A tyrosine on a loop of an NADPH-dependent FMN reductase from Bacillota was the landmark of the target site, with a methionine and a phenylalanine on nearby helices. The binder was a 63-residue minibinder.

Target sequence: MKITTVMGSPKKHGKTATALEFFEKQLLSQGHEIDRINITDYHINGCLGCYACMQKQNAAGCVQKDDAEQVLMRIISADAVVYASPLYSFDLTAQMKPLVDRSFCLSNTPLLDGKSVALLITCAGQEEGNADLVQEFFRRGFDGENKGMFHTKLVGEFIIPFSDASDFSDRARKTAETLATSILNGL

Starting binder sequence: QPELELTADEFKQAIKDILKEYGESASEDSYEDLLSVFEYDENGIVTLTERAIRLIAFQEFGV

Here is the predicted structure of the unmutated complex.
């Protein structure tokens, strides 16, 4: 199995990277392949709202020439994708949001059909009343069974609250195990 | 999906029909702003699938 992981934090060695590494190491130990994308390594402009990707004459997808195409191709080629981000202002980081916006160019194609999707979020505060909006955002995008924009399978939203607490690593390992189980059962 | 060949007025009406399914409507200015983004051929036709029209309605109007 091949899993693409998207690390959306601007921090190279933060809590989100730590949690994602627990997941990746577990999948690698079971003989799966990990394709890690660190979003800050790529230049991805925001969507122009031009709808060129929806018109027949633009069958090649988005008209913009930047790093979005290569990143989206790596998502397309995988059996599953994990979006990992710290919670910034109740949402994804500004560094990750352009990728999700640009994914719209795939929405009228079968290229994401049946692909398993998961959200992994770390936040300094509590989950309730804090991470609710980003979960709803992902459901409207990726929960294809419940009228999501993409015909993907959203296998779960995995929130690790209180990221500065001394027990963070223990809770992150446990969450990574549940995430791994959900990804493998979705395949 | 079948491709639909639509004039601007037919495309506008298709969007209005989708909004009506959800009990929604928008201003004429909002429809005209959306329609102006598209490229029409020499006969005034845009070619879209029904899925594309629904995705556009979802993105612009939340339906």

All structures here were predicted, and every verdict on binding was computed from them rather than measured.

In the starting model, binder residues L34, F38, I56, Q59 and E60 surrounded target Y51. Along the binder's third helix, A52, L55 and I56 met target M54, with L55 also reaching target F104, S107 and N108. Binder R51 hydrogen-bonded to target S107 and H151, and binder F58 rested against target M149. Elsewhere, binder E3 formed a salt bridge with target K56. This sequence was the first working design.

## Design 1

With F38Y+E39K+L55A, the modelled interface deteriorated. The binder could not be placed reliably, so its new contacts were unknown. Alanine would fill much less of the space that L55 had occupied beside target M54 and F104, a plausible cost that could not be separated from the two loop replacements.

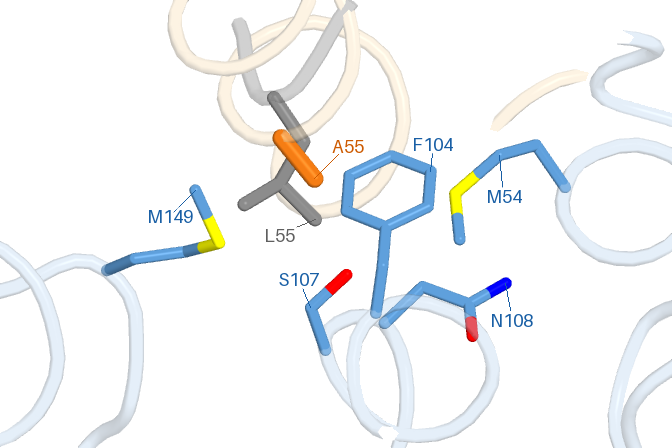
L55A is shown with the old side chain in gray, the new one in orange, and target M54, F104, S107, N108 and M149 in blue. In every panel, a dashed line is a polar contact in that particular model; only those that persist from model to model count as bonds in the text.

## Design 2

F58D+Q59L+E60I was predicted to be strongly deleterious, and no dependable complex emerged. Aspartate put a charge where phenylalanine had touched target M149, while isoleucine had no side-chain group to renew the hydrogen bond from E60 to target Y51. Either might have contributed.

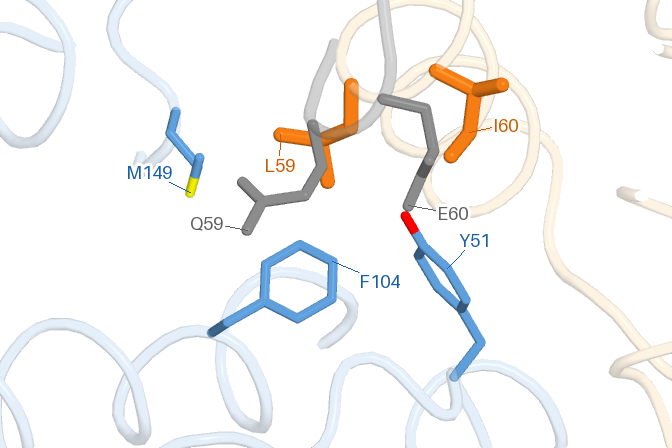
Q59L and E60I are shown with target Y51, F104 and M149.

## Design 3

The E39K+R51K+L55Y design was predicted to bind more weakly. Its position on the target was uncertain. Lysine kept the charge of binder R51 but lacked the branched tip that lets arginine bond to several partners, and tyrosine may have fitted poorly into the leucine's place beside target F104.

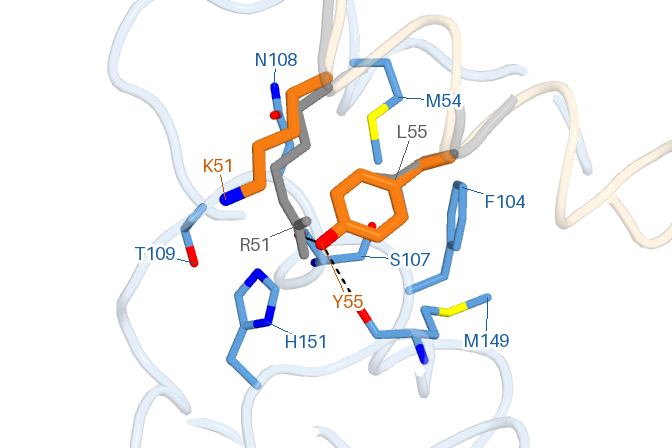
L55Y and R51K appear among target residues including F104, S107, N108 and H151.

## Design 4

L55H+I56D+E60H made the modelled interface deteriorate sharply. There was no trustworthy pose to inspect. Binder I56 had lain against target Y51 and M54, and burying a charged aspartate there would probably be costly, although both histidines remained possible contributors.

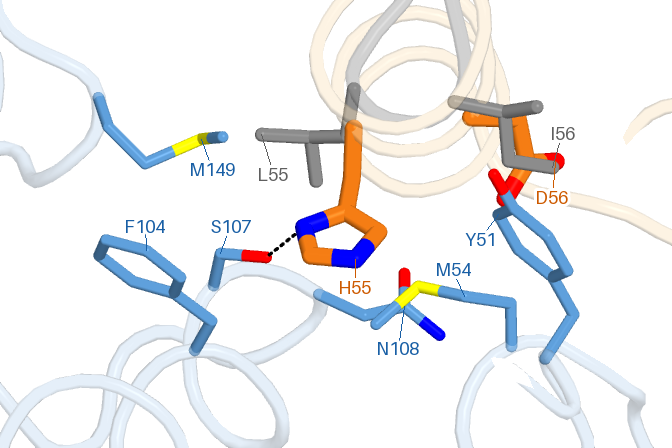
L55H and I56D are drawn with target residues including Y51, M54 and F104.

## Design 5

With E3F+L55K, the modelled interface improved. Binder K55 gave up leucine's contacts with target M54 and N108, kept those with F104 and S107, and reached M149. It also hydrogen-bonded to target H151 and the M149 backbone. Lysine appeared to suit this spot because its carbon chain could cross a nonpolar surface and deliver an amine to acceptors beyond.

Binder R51 gained a salt bridge with target D113 and a bond to the T109 backbone, and binder A52 met target N108. At binder position 3, phenylalanine still touched target K56 but lost the salt bridge. The contacts pointed toward L55K, though neither replacement was tested alone. Both entered the working design.

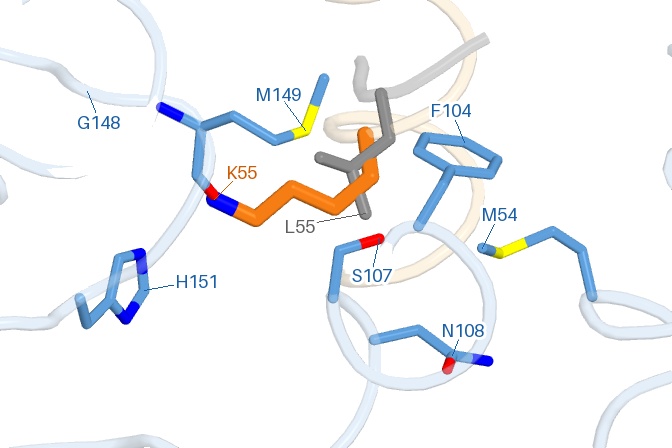
L55K is shown with target residues including F104, S107, M149 and H151.

## Design 6

Much weaker binding was predicted for E39S+I56R+G62Y, which had no reliable docked arrangement. Binder E39 had bonded to target Q55 and Q57, while binder G62 had only grazed target R140. As in design 4, a charged residue displaced I56, suggesting that target Y51 and M54 preferred a nonpolar neighbour.

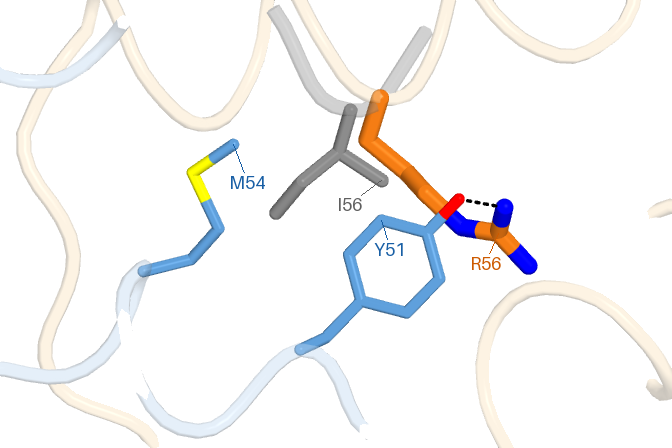
I56R is shown beside target Y51 and M54.

## Design 7

Q1Y+K55H was predicted to be highly deleterious. The pose was unresolved, leaving only the old contacts as evidence. Binder Q1 had no lasting partner, so suspicion fell on K55H, whose shorter, stiffer side chain might not reach target H151 and the M149 backbone.

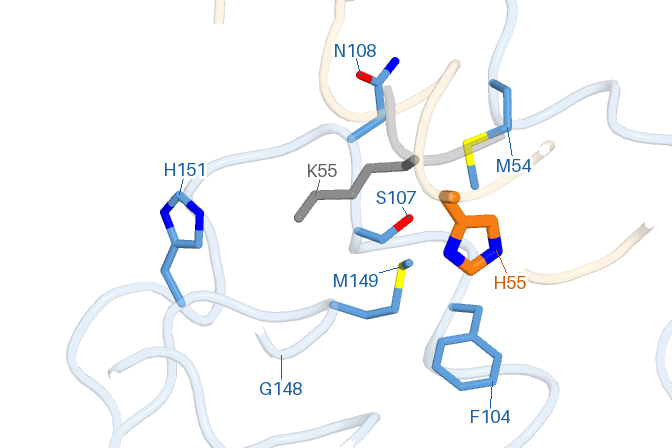
K55H appears with target residues including F104, M149 and H151.

## Design 8

The modelled interface deteriorated greatly with E39L+T47W+F58T. Binder L39 kept the backbone bond to target Q55 but lost the bond to Q57, and W47 preserved threonine's contacts with target K56. The small T58 no longer held against target M149, and binder K55 lost its bond to target H151. These losses may together have explained the decline.

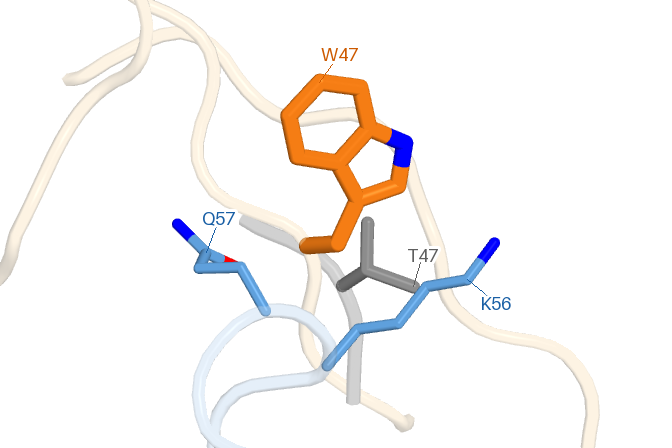
T47W is drawn next to target K56 and Q57.

## Design 9

V37I+F38M+Q59H was predicted to be neutral. Binder I37 still met target C50, and M38 still met target Y51 and Q55. H59 added a hydrogen bond to target Y51 and contact with M149. Possibly offsetting this, binder L48 withdrew from target M54 and Q55, and binder K55 lost its packing against M149. The working design stayed as it was.

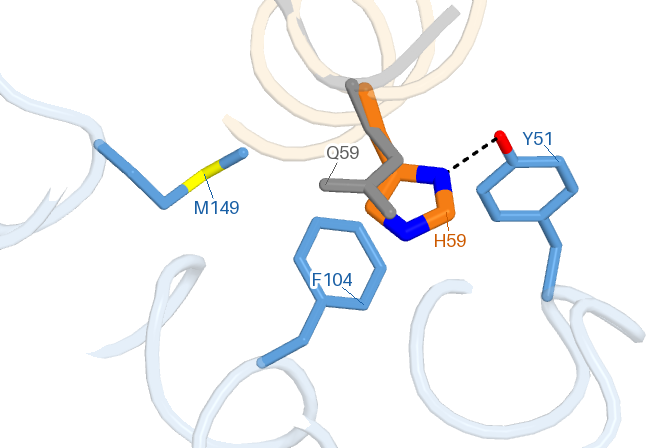
Q59H is shown with target Y51, F104 and M149.

## Design 10

The L48F+R51F design was predicted to bind far more weakly. Binder F48 retained leucine's contacts with target M54 and Q55, but F51 merely brushed target N108. Gone were arginine's hydrogen bonds to target S107, T109 and H151 and its salt bridge with D113, none of which a phenyl ring can supply. Binder K55 also lost its bond to H151. The collapse of this polar network was the likeliest cause.

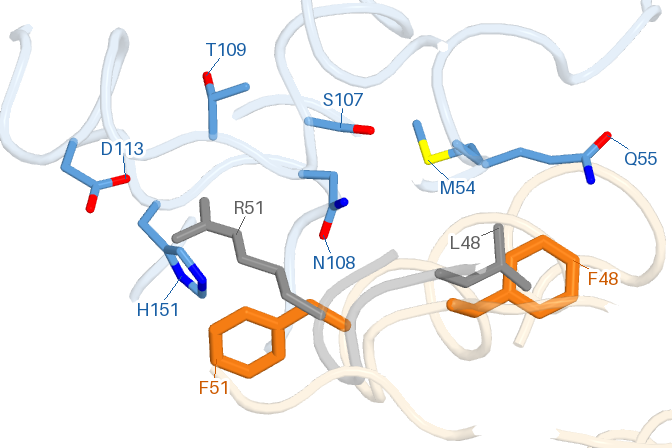
R51F and L48F appear with target residues including M54, Q55, N108, D113 and H151.

## Design 11

F3E+K55P+E60H was predicted to be deleterious. The restored binder E3 did not recover its salt bridge, and H60 made a backbone hydrogen bond with target Y51. P55 stayed against target F104, S107 and M149 but lacked both of lysine's hydrogen bonds, and proline may also have strained the helix. Binder T47 lost its hold on target K56. New contacts, including a salt bridge from binder E21 to target K147, apparently did not compensate.

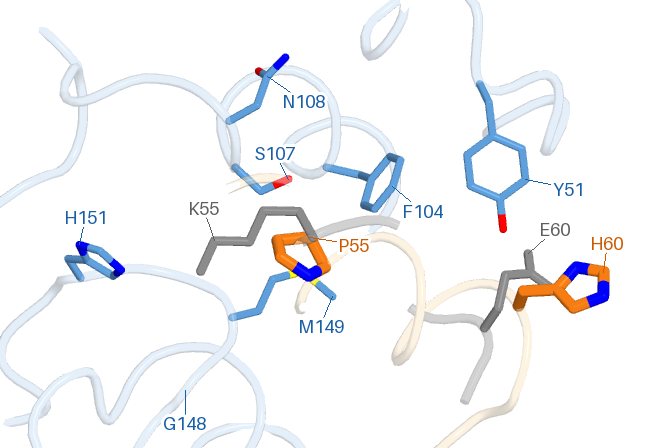
K55P and E60H are shown with target residues including Y51, F104, M149 and H151.

## Design 12

E39H+L48M+F58Y left predicted binding essentially unchanged. Binder Y58 stayed on target M149 and added hydrogen bonds to target R140 and the K147 backbone. Meanwhile H39 lost the bond to target Q57, and M48 only skimmed target M54 and Q55. Gains and losses may have cancelled, and none of the replacements was kept.

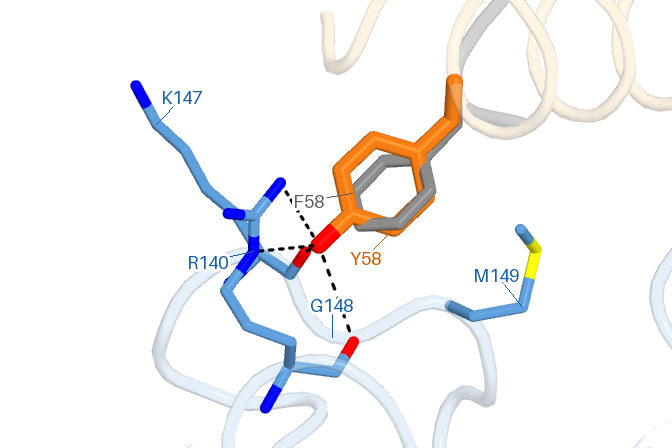
F58Y is drawn with target R140, K147, G148 and M149.

## Design 13

With R51N+A52P+K55Y, the modelled interface deteriorated severely. No credible pose remained. Both long, basic side chains that had bonded to target H151 were removed, and proline entered the helix where A52 had faced target M54 and N108. Any of these could have been damaging.

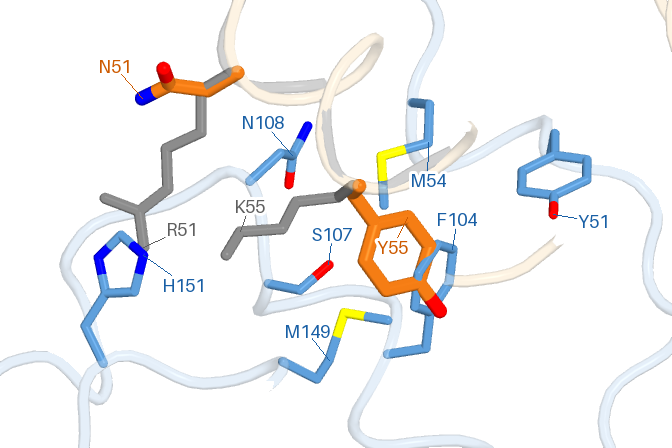
K55Y and R51N, laid onto the earlier design's pose, are shown with target residues including F104, S107, N108 and H151.

## Design 14

The prediction for F58K+Q59H was neutral. Binder K58 maintained contact with target M149 and bonded to the K147 backbone, while H59 remained against target Y51 and F104 and added a hydrogen bond to Y51. Binder E60 gained a backbone bond with Y51, but binder R51 lost its bond to target H151, perhaps erasing the advantage. The working design was retained.

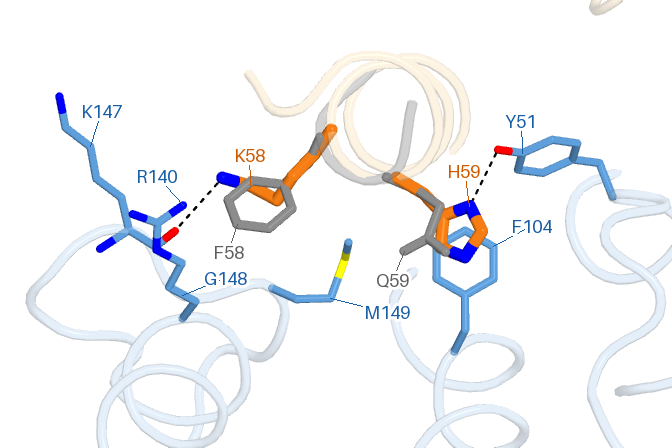
Q59H and F58K appear with target residues including Y51, F104, K147 and M149.

## Design 15

The F58K+Q59H+E60H design was predicted to bind more tightly. Binder K58 and H59 made the same contacts as in design 14. H60 traded glutamate's hydrogen bond and packing with target Y51 for a backbone bond, and this time binder R51 kept its bond to target H151.

Only E60H distinguished the two designs, so it accounted for the difference in this background. Its own contacts did not explain why, though removing a negative charge may have helped the helix settle. All three replacements were carried forward.

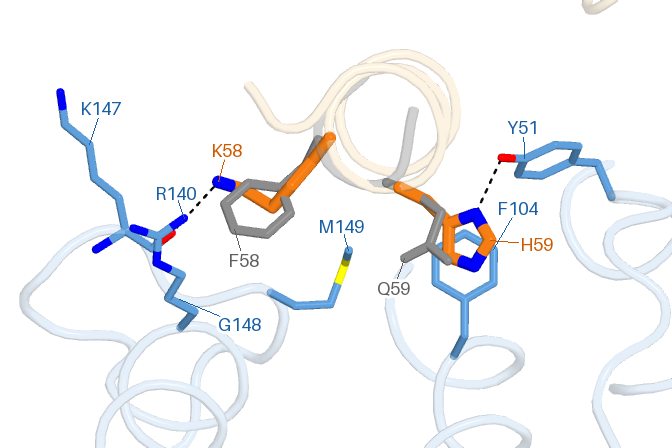
Q59H and F58K are drawn with target Y51, F104, R140, K147, G148 and M149.

## Design 16

E5K+V37I+F38M was predicted to be beneficial. Binder V37 had come to touch target C50 and Y51 only lightly, and isoleucine, one carbon larger, sat against both. M38 kept phenylalanine's partners, target Y51 and Q55, and binder H60 gained a further hydrogen bond to Y51. Binder F3 shifted from target K56 to Q57, which binder T47 also reached while losing its backbone bond to K56.

A closer fit around Y51 was a reasonable explanation. However, V37I+F38M had been part of the neutral design 9, so the background may have mattered, as might K5 despite having no stable target contact. The three replacements joined the working design.

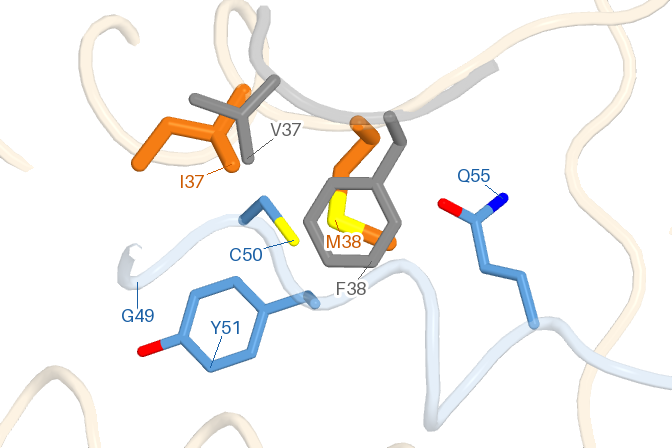
F38M and V37I are shown with target G49, C50, Y51 and Q55.

## Design 17

F3L+A52S+K55N caused a large deterioration of the modelled interface. Binder L3 stayed on target Q57, and S52 added hydrogen bonds to target N108 and the M54 backbone. N55 still touched target F104 and now bonded to S107, but no longer reached M149 or H151. The new bonds seemed a poor exchange for lysine's, though serine may have carried its own cost beside M54. These replacements were dropped.

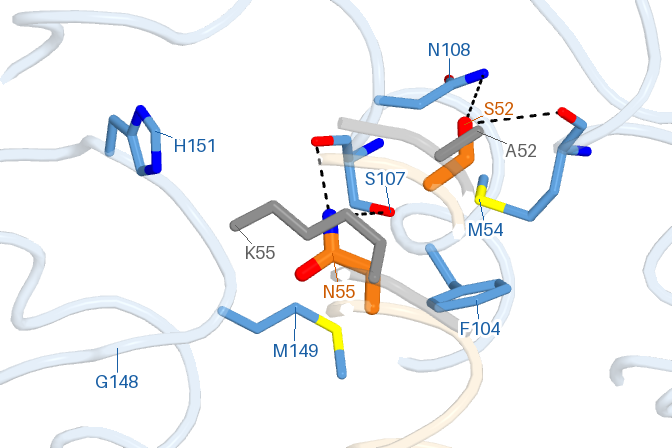
K55N and A52S appear with target residues including M54, S107, N108, M149 and H151.

## The resulting binder

Design 16 was the best overall, carrying E3F+E5K+V37I+F38M+L55K+F58K+Q59H+E60H. It was predicted to bind far more tightly than the starting binder, and its interface was modelled with confidence.

Final sequence: QPFLKLTADEFKQAIKDILKEYGESASEDSYEDLLSIMEYDENGIVTLTERAIRKIAKHHFGV

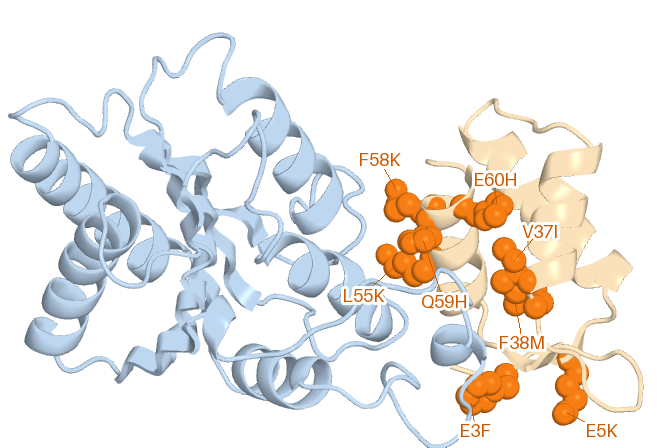
The final complex is shown with the target in pale blue, the binder in pale orange, and side chains that differ from the start as orange spheres.

The predictions favored a binder whose third helix carried most of the interface. Arginine at binder position 51 tied together target S107, T109, D113 and H151, while lysine at 55 crossed target F104 to bond with H151 and the M149 backbone. Every design that replaced either residue was predicted to bind more weakly, although each also contained other replacements.

Around target Y51 and M54, the models favored nonpolar binder side chains (L34, I37, M38, a small A52 and I56), with histidines at 59 and 60 together offering hydrogen bonds to the tyrosine. Binder position 58 appeared to need enough length to cover target M149, as phenylalanine, tyrosine and lysine did. Binder position 39 held target Q55 through a backbone bond that survived different side chains.

The predictions argued against charge at binder position 56, short polar residues at 58, proline within the third helix, and rings or shorter side chains in place of R51 and K55. Extra hydrogen bonds did not by themselves improve predicted binding, and the designs that advanced all had these two basic residues engaged and I56 in place.